# Mutating a minibinder against a matrixin family metalloprotease

The target was a matrixin family metalloprotease from Actinomycetes.

Target sequence: MAYDPCRPIHYAIRPEHAPAGGDALVHEGFARLSDATGLQFVFDGPTDEWPSGDRAPFQPDRYGDRWAPVLVSWGTESEVPEFVTGIVGQAGSTAMSPPGSPAVFVTGAVDLDAAAFSGMLADEAGAAWARAVVLHELGHLVGLDHVADPGQLLYPTSSTVLDYAPGDLTGLAALGRGECVPEL

Starting binder sequence: VYKLIARKKNGKITIEAESDEALERLKEKGLSKAMIRQALYEESKSKAEILIFEYDEDKGELKLIKAEQ

Here is the predicted structure of the unmutated complex.
């Protein structure tokens, strides 16, 4: 399952709770993801949309007659209950299948723990880890699952790996060659 | 007049035609992007797992007629 490579993927950032330098890190992460996948990403500006587990992929009252942009949120534990478990980021995408066509992702969400990132961004070593978390979540956004190889960035737990490794890059390149579904 | 079925399962939303004949007619006439998005909007708002729409290809109209669990 992948995004349609035949059109740009829009994203918006909910600025509420954003740590200093956090939004710049997100933009850098999408640029790195674009290089790794060949997918095109377009920033649509800030949004007041709240993170939600049941987010609608089409919100015409908010975003007009198009798929909602990927929502990037700086969240708290009260807004994103999963952060109570100790994870500092999560991401996923919504797949759509029109009649007689394959399914492709049309939008998604990335939730980043605002307090955790504020802590990590306090120094250069922590900033490297913050970048690695963003890249890990963006891998999930475009369709990478967790892998069993601890030498890959998409290994489930934190490690010394701070960027996409060769196995990650092979997967990301394949996910950039998904189906064109122009009726979506 | 044909039925379209929007179904939500495992984080995936699909829209299906009621039959192979209906699918062939949809391919011939085209279902607009706006109508696909409207059907998915209705599914995303509903707690039902299945929504059934009636598509009038002569009028280009899509109408929600039933919701099922």
């Amino acid at each position: 399952m992948a995004y349609d490579p035949c059109r740009p993927i829009h994203y918006a950032i909910r600025p509420e709770h954003a740590p200093a330098g956090g939004d710049a890190l997100v933009h850098e992460g999408f640029a790195r993801l674009s290089d790794a996948t060949g997918l095109q990403f377009v920033f649509d500006g800030p949004t007041d949309e709240w993170p939600s587990g049941d987010r609608a992929p089409f919100q015409p009252d908010r975003y007009g007659d198009r798929w909602a942009p990927v929502l990037v949120s700086w969240g708290t534990e009260s807004e994103v209950p999963e952060f109570v478990t100790g994870i500092v980021g999560q991401a996923g995408s919504t797949a759509m299948s029109p009649p007689g066509s394959p399914a492709v992702f049309v939008t998604g969400a990335v939730d980043l723990d605002a307090a955790a990132f504020s802590g990590m961004l306090a120094d250069e070593a922590g900033a490297a880890w913050a970048r690695a978390v963003v890249l890990h979540e963006l891998g999930h956004l475009v369709g990478l699952d967790h892998v069993a190889d601890p030498g890959q960035l998409l290994y489930p737990t934190s490690s010394t790996v701070l960027d996409y490794a060769p196995g990650d890059l092979t997967g990301l390149a394949a996910l950039g060659r998904g189906e064109c579904v122009p009726e979506l | 007049v044909y039925k379209l079925i929007a179904r939500k399962k495992n984080g995936k939303i699909t829209i299906e035609a009621e039959s192979d004949e209906a699918l062939e007619r949809l391919k011939e006439k085209g279902l607009s992007k706006a109508m696909i998005r409207q059907a998915l909007y209705e599914e995303s708002k509903s707690k039902a797992e299945i929504l059934i729409f009636e598509y009038d290809e002569d009028k280009g109209e899509l109408k929600l007629i039933k919701a099922e669990q």

Every structure and every effect on binding described here was computed, and none was measured.

## Variant 1: K12A + I15W + L23Y

K12A + I15W + L23Y left predicted binding about the same. Binder positions 12 and 15 lie in the second strand and position 23 in the first helix. Neither this variant nor the starting design could be placed reliably on the target, so there were no contacts to compare. The starting sequence remained the working design.

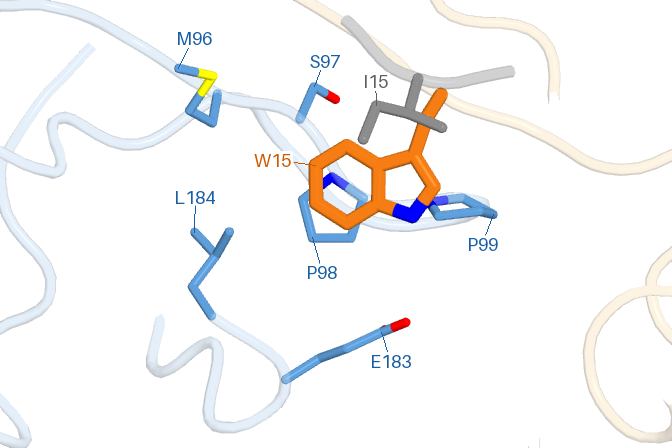
Binder mutation I15W near target M96, S97, P98 and P99, with the old side chain gray, the new one orange and target residues blue. Each close-up shows one of several predicted models, with close polar atoms joined by dashes; the text goes by what most predictions agree on, which may be fewer bonds.

## Variant 2: I15A + L40I + S44R

With I15A + L40I + S44R, the binder was predicted to bind worse. The strand lost bulk at position 15, while the second helix gained a β-branched residue and a positive charge. The binding mode was still uncertain, leaving the decline unexplained, and the mutations were dropped.

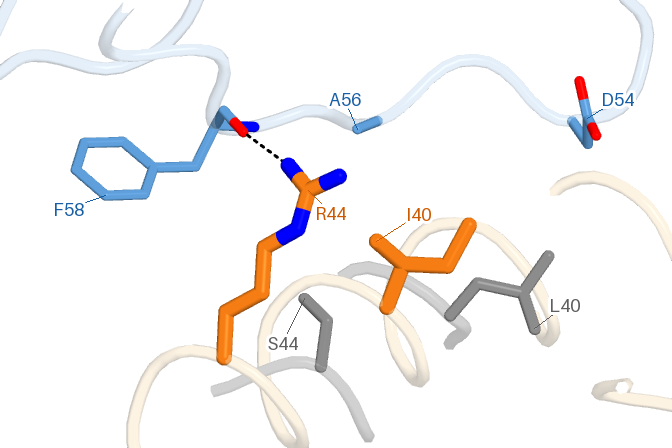
L40I and S44R with target D54, A56 and F58, the old binder superimposed on the new pose.

## Variant 3: L40F

L40F alone made a poorer predicted binder and was discarded. It put an aromatic ring in place of a leucine in the second helix, but without a trustworthy model of the complex, no contact could be blamed.

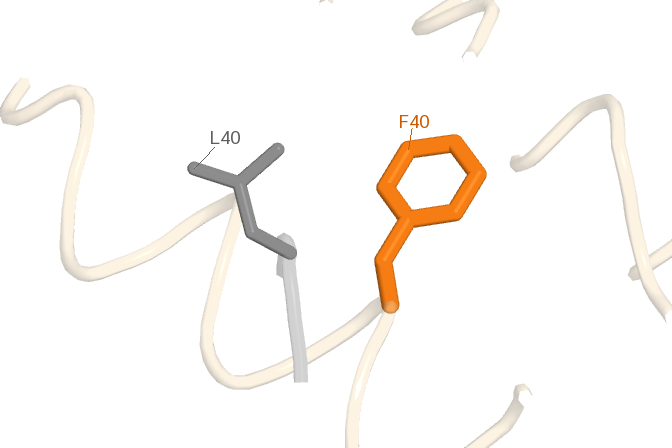
L40F, with the old binder superimposed on the new pose and no target residue near enough to draw.

## Variant 4: I15L

I15L was predicted to boost binding greatly, and it became the working design. A well-defined complex appeared, in which binder L15 made a backbone-to-backbone hydrogen bond with target S97 and rested against target P99.

Leucine and isoleucine are isomers with similar hydrophobicity, so shape was the likely cause. Leucine branches one carbon farther from the backbone, which may have let it meet the proline ring while the binder's strand paired with the target's.

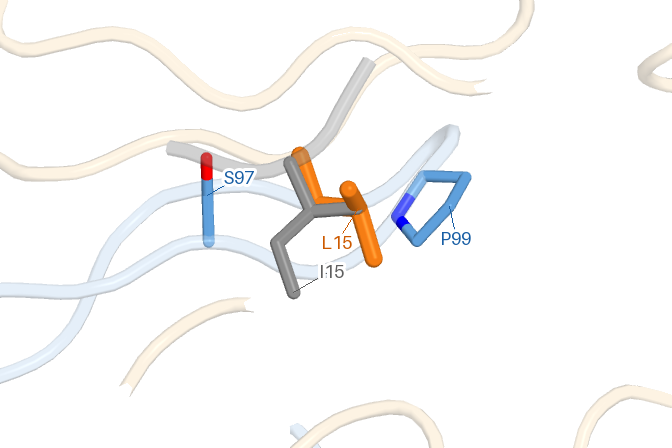
I15L beside target S97 and P99.

## Variant 5: K12V + K33N

The pair K12V + K33N was predicted to bind better and was carried forward. Binder K12 had lain against target M1 and A95, whereas V12 lay against A95 and M96. In the second helix, N33 preserved the lysine's hydrogen bond to the backbone of target P182 and its packing with E183. Binder T14 also came into contact with target S97.

Valine favors strands and plausibly suited these nonpolar neighbors, although the gain could not be assigned to either mutation separately.

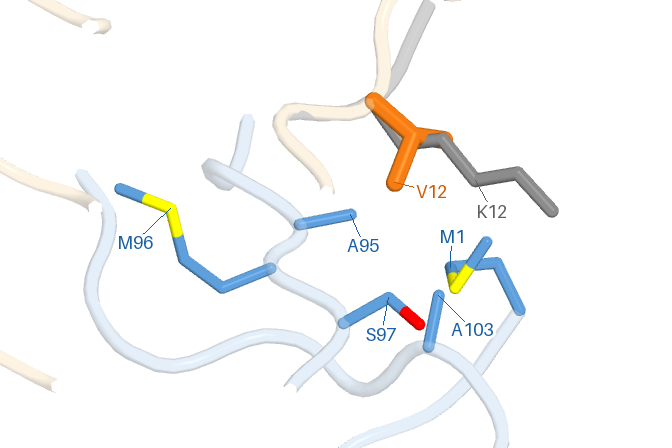
K12V among target M1, A95, M96, S97 and A103.

## Variant 6: L15S

L15S was predicted to diminish binding sharply, so leucine stayed. Serine still hydrogen-bonded through its backbone to target S97 and touched P99, but the surroundings shifted. Binder L23 lost target G100, L26 lost P99, and N33 lost its bond to P182. New contacts, from binder I36 to target P99 and from R37 to E183 and L184, did not compensate.

Strand pairing alone was evidently insufficient. A small polar side chain probably covered the proline less well than leucine had.

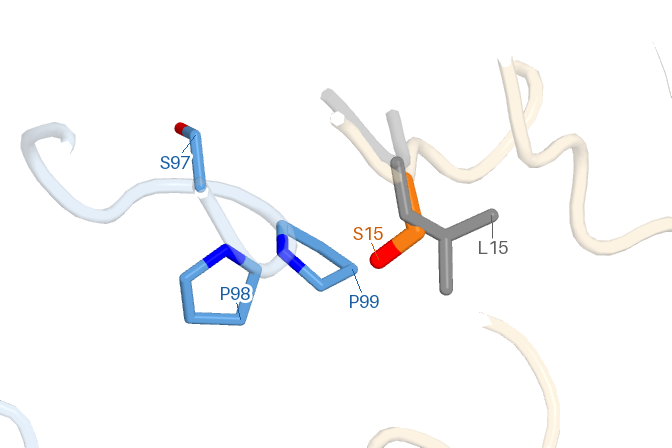
L15S beside target S97, P98 and P99.

## Variant 7: T14Y + L23Y + Y41I

T14Y + L23Y + Y41I gave a better predicted binder, which became the working design. Binder Y14 kept the contact with target S97, and Y23 kept P99 while giving up G100. In the second helix, Y41 had touched target P57 and F58, whereas I41 sat against F58 and W67.

Elsewhere, binder V12 reached target M1 and L40 reached P98, while the L26–P99, N33–P182 hydrogen-bond and R37–F58 binder–target interactions were lost. An aliphatic side chain against aromatic rings was a plausible source of the gain, but no mutation was tested alone.

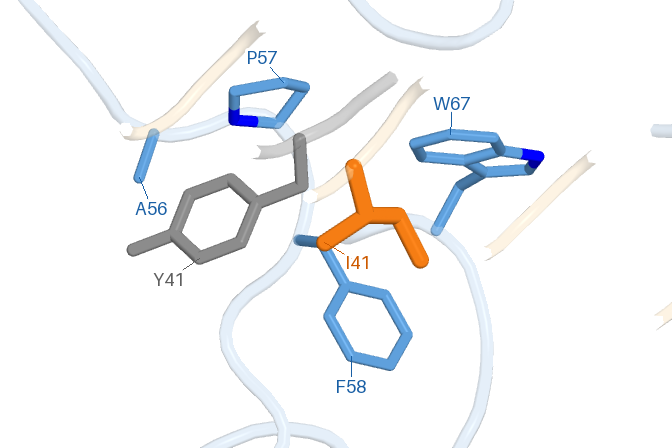
Y41I near target A56, P57, F58 and W67.

## Variant 8: Y23L + M35Q + K45N

Predicted binding hardly changed with Y23L + M35Q + K45N, and the working design stood. Binder L23 met target P99 as tyrosine had, and I36 gained a contact with the same proline. In the second helix, position 35 stayed clear of the target and N45 only grazed target A56, so these polar replacements probably had little to act on.

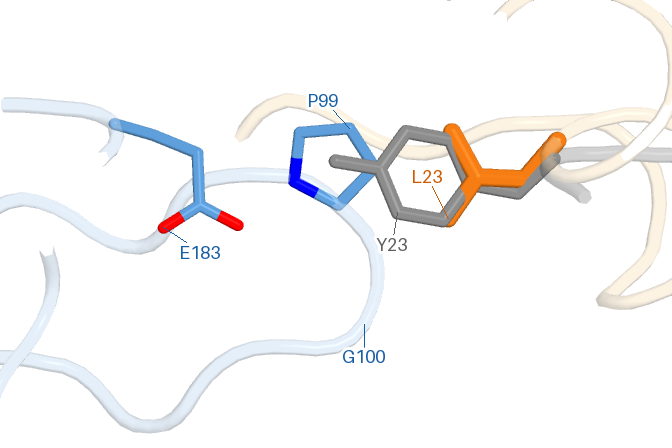
Y23L near target P99, G100 and E183.

## Variant 9: Y23L + K63I

Y23L + K63I was likewise predicted to bind about as well as the working design, and was not adopted. Binder L23 and I36 again touched target P99, while position 63, in the fourth strand, had no lasting contact as either residue. Together with variant 8, this suggested that leucine and tyrosine served similarly at position 23.

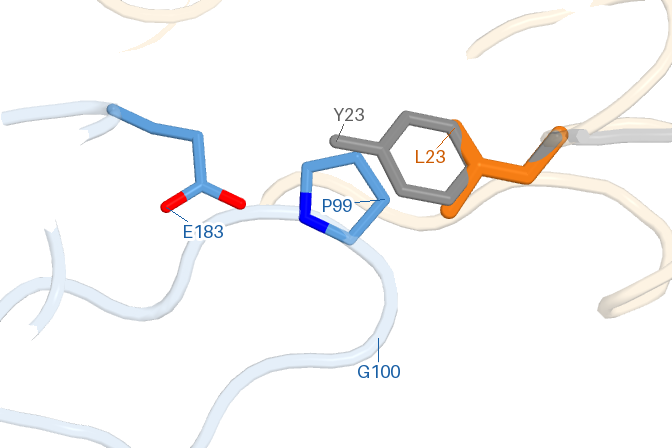
Y23L with target P99, G100 and E183.

## Variant 10: Y23I + R37L

The combination Y23I + R37L was predicted to bind far worse and was set aside. Binder R37, in the second helix, had formed a salt bridge with target D65 and lain against W67 and L184. Leucine retained only W67. Binder I23 no longer held target P99, and I36 lost E183.

Arginine offers both a long chain for packing and a charged tip, and leucine could mimic only the former. Either mutation might have contributed to the loss.

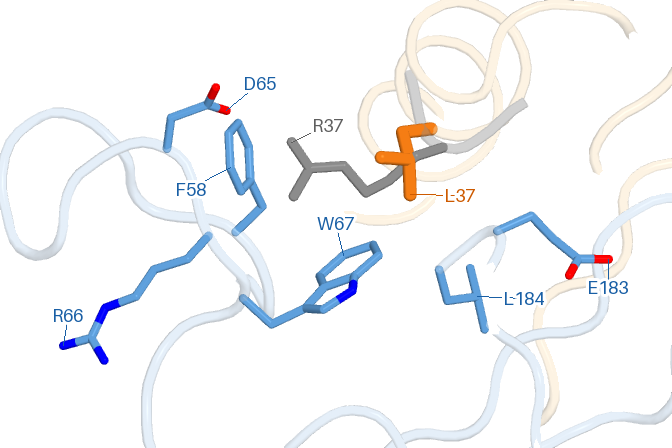
R37L near target D65, W67 and L184.

## Variant 11: I13L + I36Y

I13L + I36Y produced a much poorer predicted binder and was not kept. Binder I13 had paired through backbone hydrogen bonds with target A95 and S97, its side chain against M96, while I36 had packed with P98 and E183. The variant had no dependable placement. Leucine may have supported the strand less well, or tyrosine may have crowded the helix against the target.

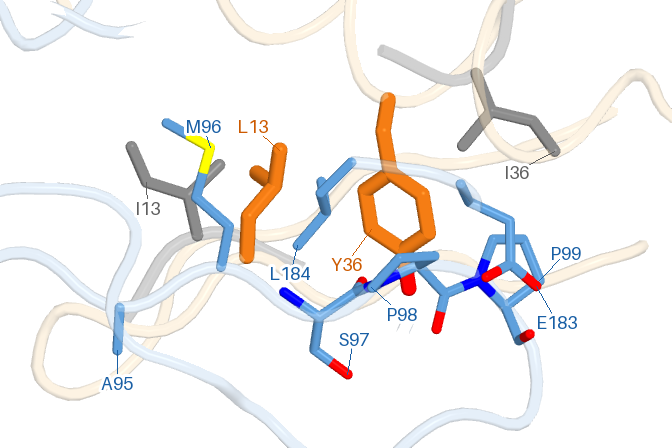
I36Y and I13L near target M96, P98 and E183, the variant superimposed on the earlier design's pose.

## Variant 12: E16M + R37N + L40F

Predicted binding fell steeply with E16M + R37N + L40F, and the working design was retained. The model no longer settled on a binding mode. Binder E16 had only brushed target P99, but R37 had paired with D65, and L40 had nestled against M96 and P98. Asparagine could not supply the charge, and phenylalanine may have fitted poorly, though their effects were not separable.

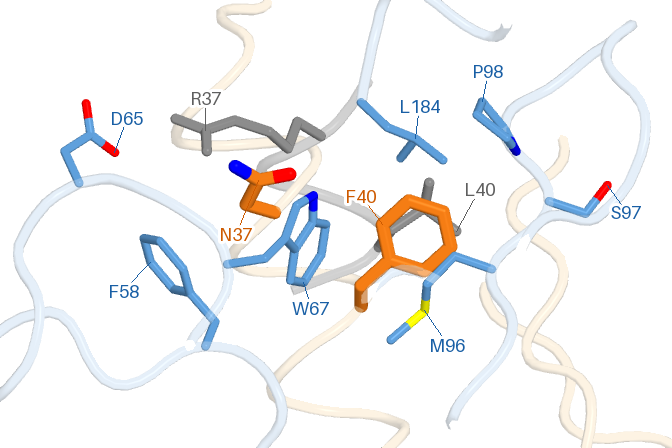
L40F and R37N near target D65, W67, M96 and P98.

## Variant 13: R37H

R37H on its own was predicted to diminish binding and was dropped. Histidine stayed against target W67 and hydrogen-bonded to the backbone of L184, but the salt bridge to D65 disappeared. Binder I36 also moved from target P98 to P99. Since histidine is shorter and mostly neutral, this single mutation suggested that arginine's reach and charge mattered, in keeping with variants 10 and 12.

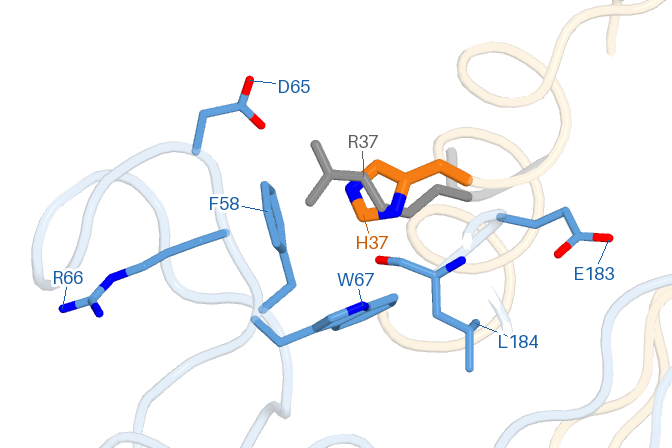
R37H near target D65, W67 and L184.

## Variant 14: L4E + L15E + Y23F

The binder carrying L4E + L15E + Y23F was predicted to bind much worse, and it too was discarded. All the replaced residues had bordered target P99, with L4, in the first strand, touching it only lightly. No reliable complex remained. Placing carboxylates beside the nonpolar proline seemed a likelier cause than removing the tyrosine hydroxyl.

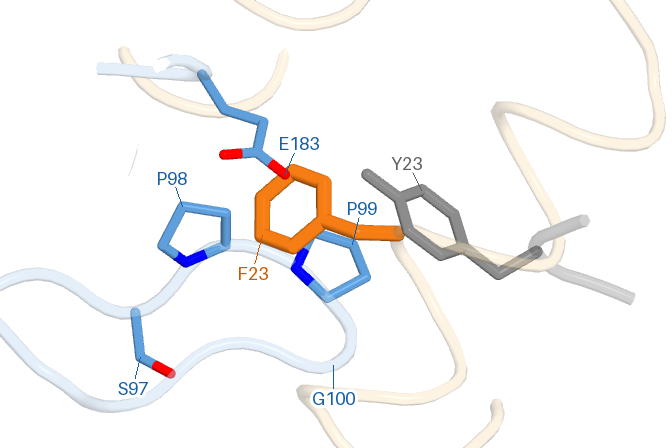
Y23F near target P98, P99 and G100, the variant superimposed on the earlier design's pose.

## Variant 15: L4D + A17F + I41V

L4D + A17F + I41V was a far poorer predicted binder and was not adopted. Binder L4 and the loop residue A17 had skimmed target P99, and I41 had rested on F58 and W67. The variant's position on the target was uncertain. Added charge or bulk near the proline, or reduced coverage of the aromatic rings, could each have been responsible.

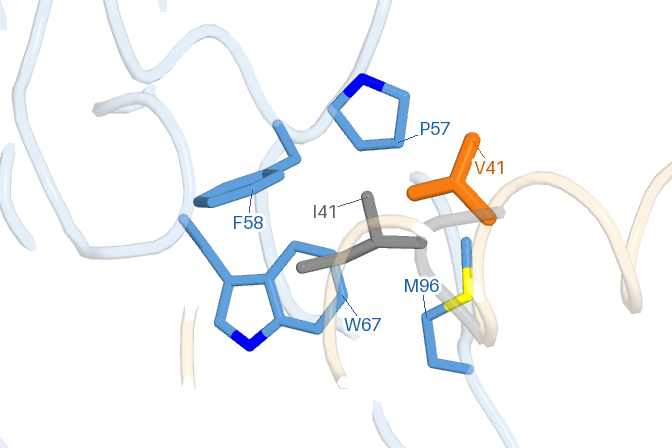
I41V near target P57, F58, W67 and M96.

## The final design

Variant 7 was the best overall. It carried K12V + T14Y + I15L + L23Y + K33N + Y41I and was predicted to bind far better than the start, with a confidently modelled interface.

Final binder sequence: VYKLIARKKNGVIYLEAESDEAYERLKEKGLSNAMIRQALIEESKSKAEILIFEYDEDKGELKLIKAEQ

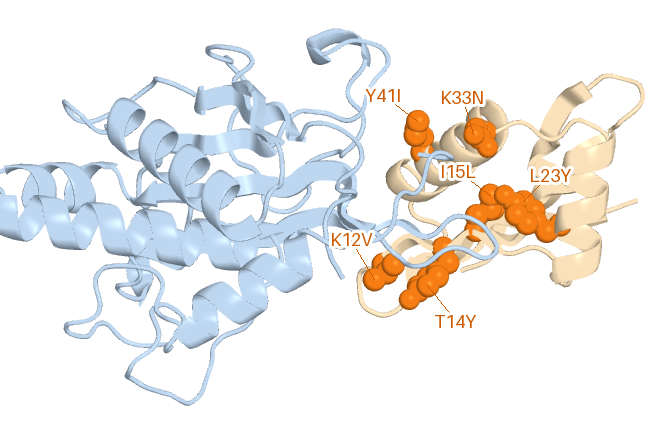
The final complex, with the target pale blue, the binder pale orange and side chains that differ from the start as orange spheres.

## What the target wants from a binder

The predictions favored a binder strand paired with target A95–S97 through the backbones of I13 and L15, with V12 and Y14 packing alongside. Leucine at position 15, against target P99, had the clearest support, since both isoleucine and serine were predicted to bind far worse. Tyrosine or leucine at position 23 could flank the same proline.

In the second helix, the predictions favored arginine at position 37, bridging to target D65 and lying against W67 and L184. Around it were medium-sized aliphatic residues: I36 on target P98 and E183, L40 on M96 and P98, and I41 on F58 and W67. The small polar binder residues N33 and S44 touched target E183 and P57 at either end.

The predictions argued against replacing binder L15 or R37. More tentatively, because the evidence came mostly from combined mutations, they disfavored acidic residues near target P99 and aromatic rings at binder positions 36 and 40.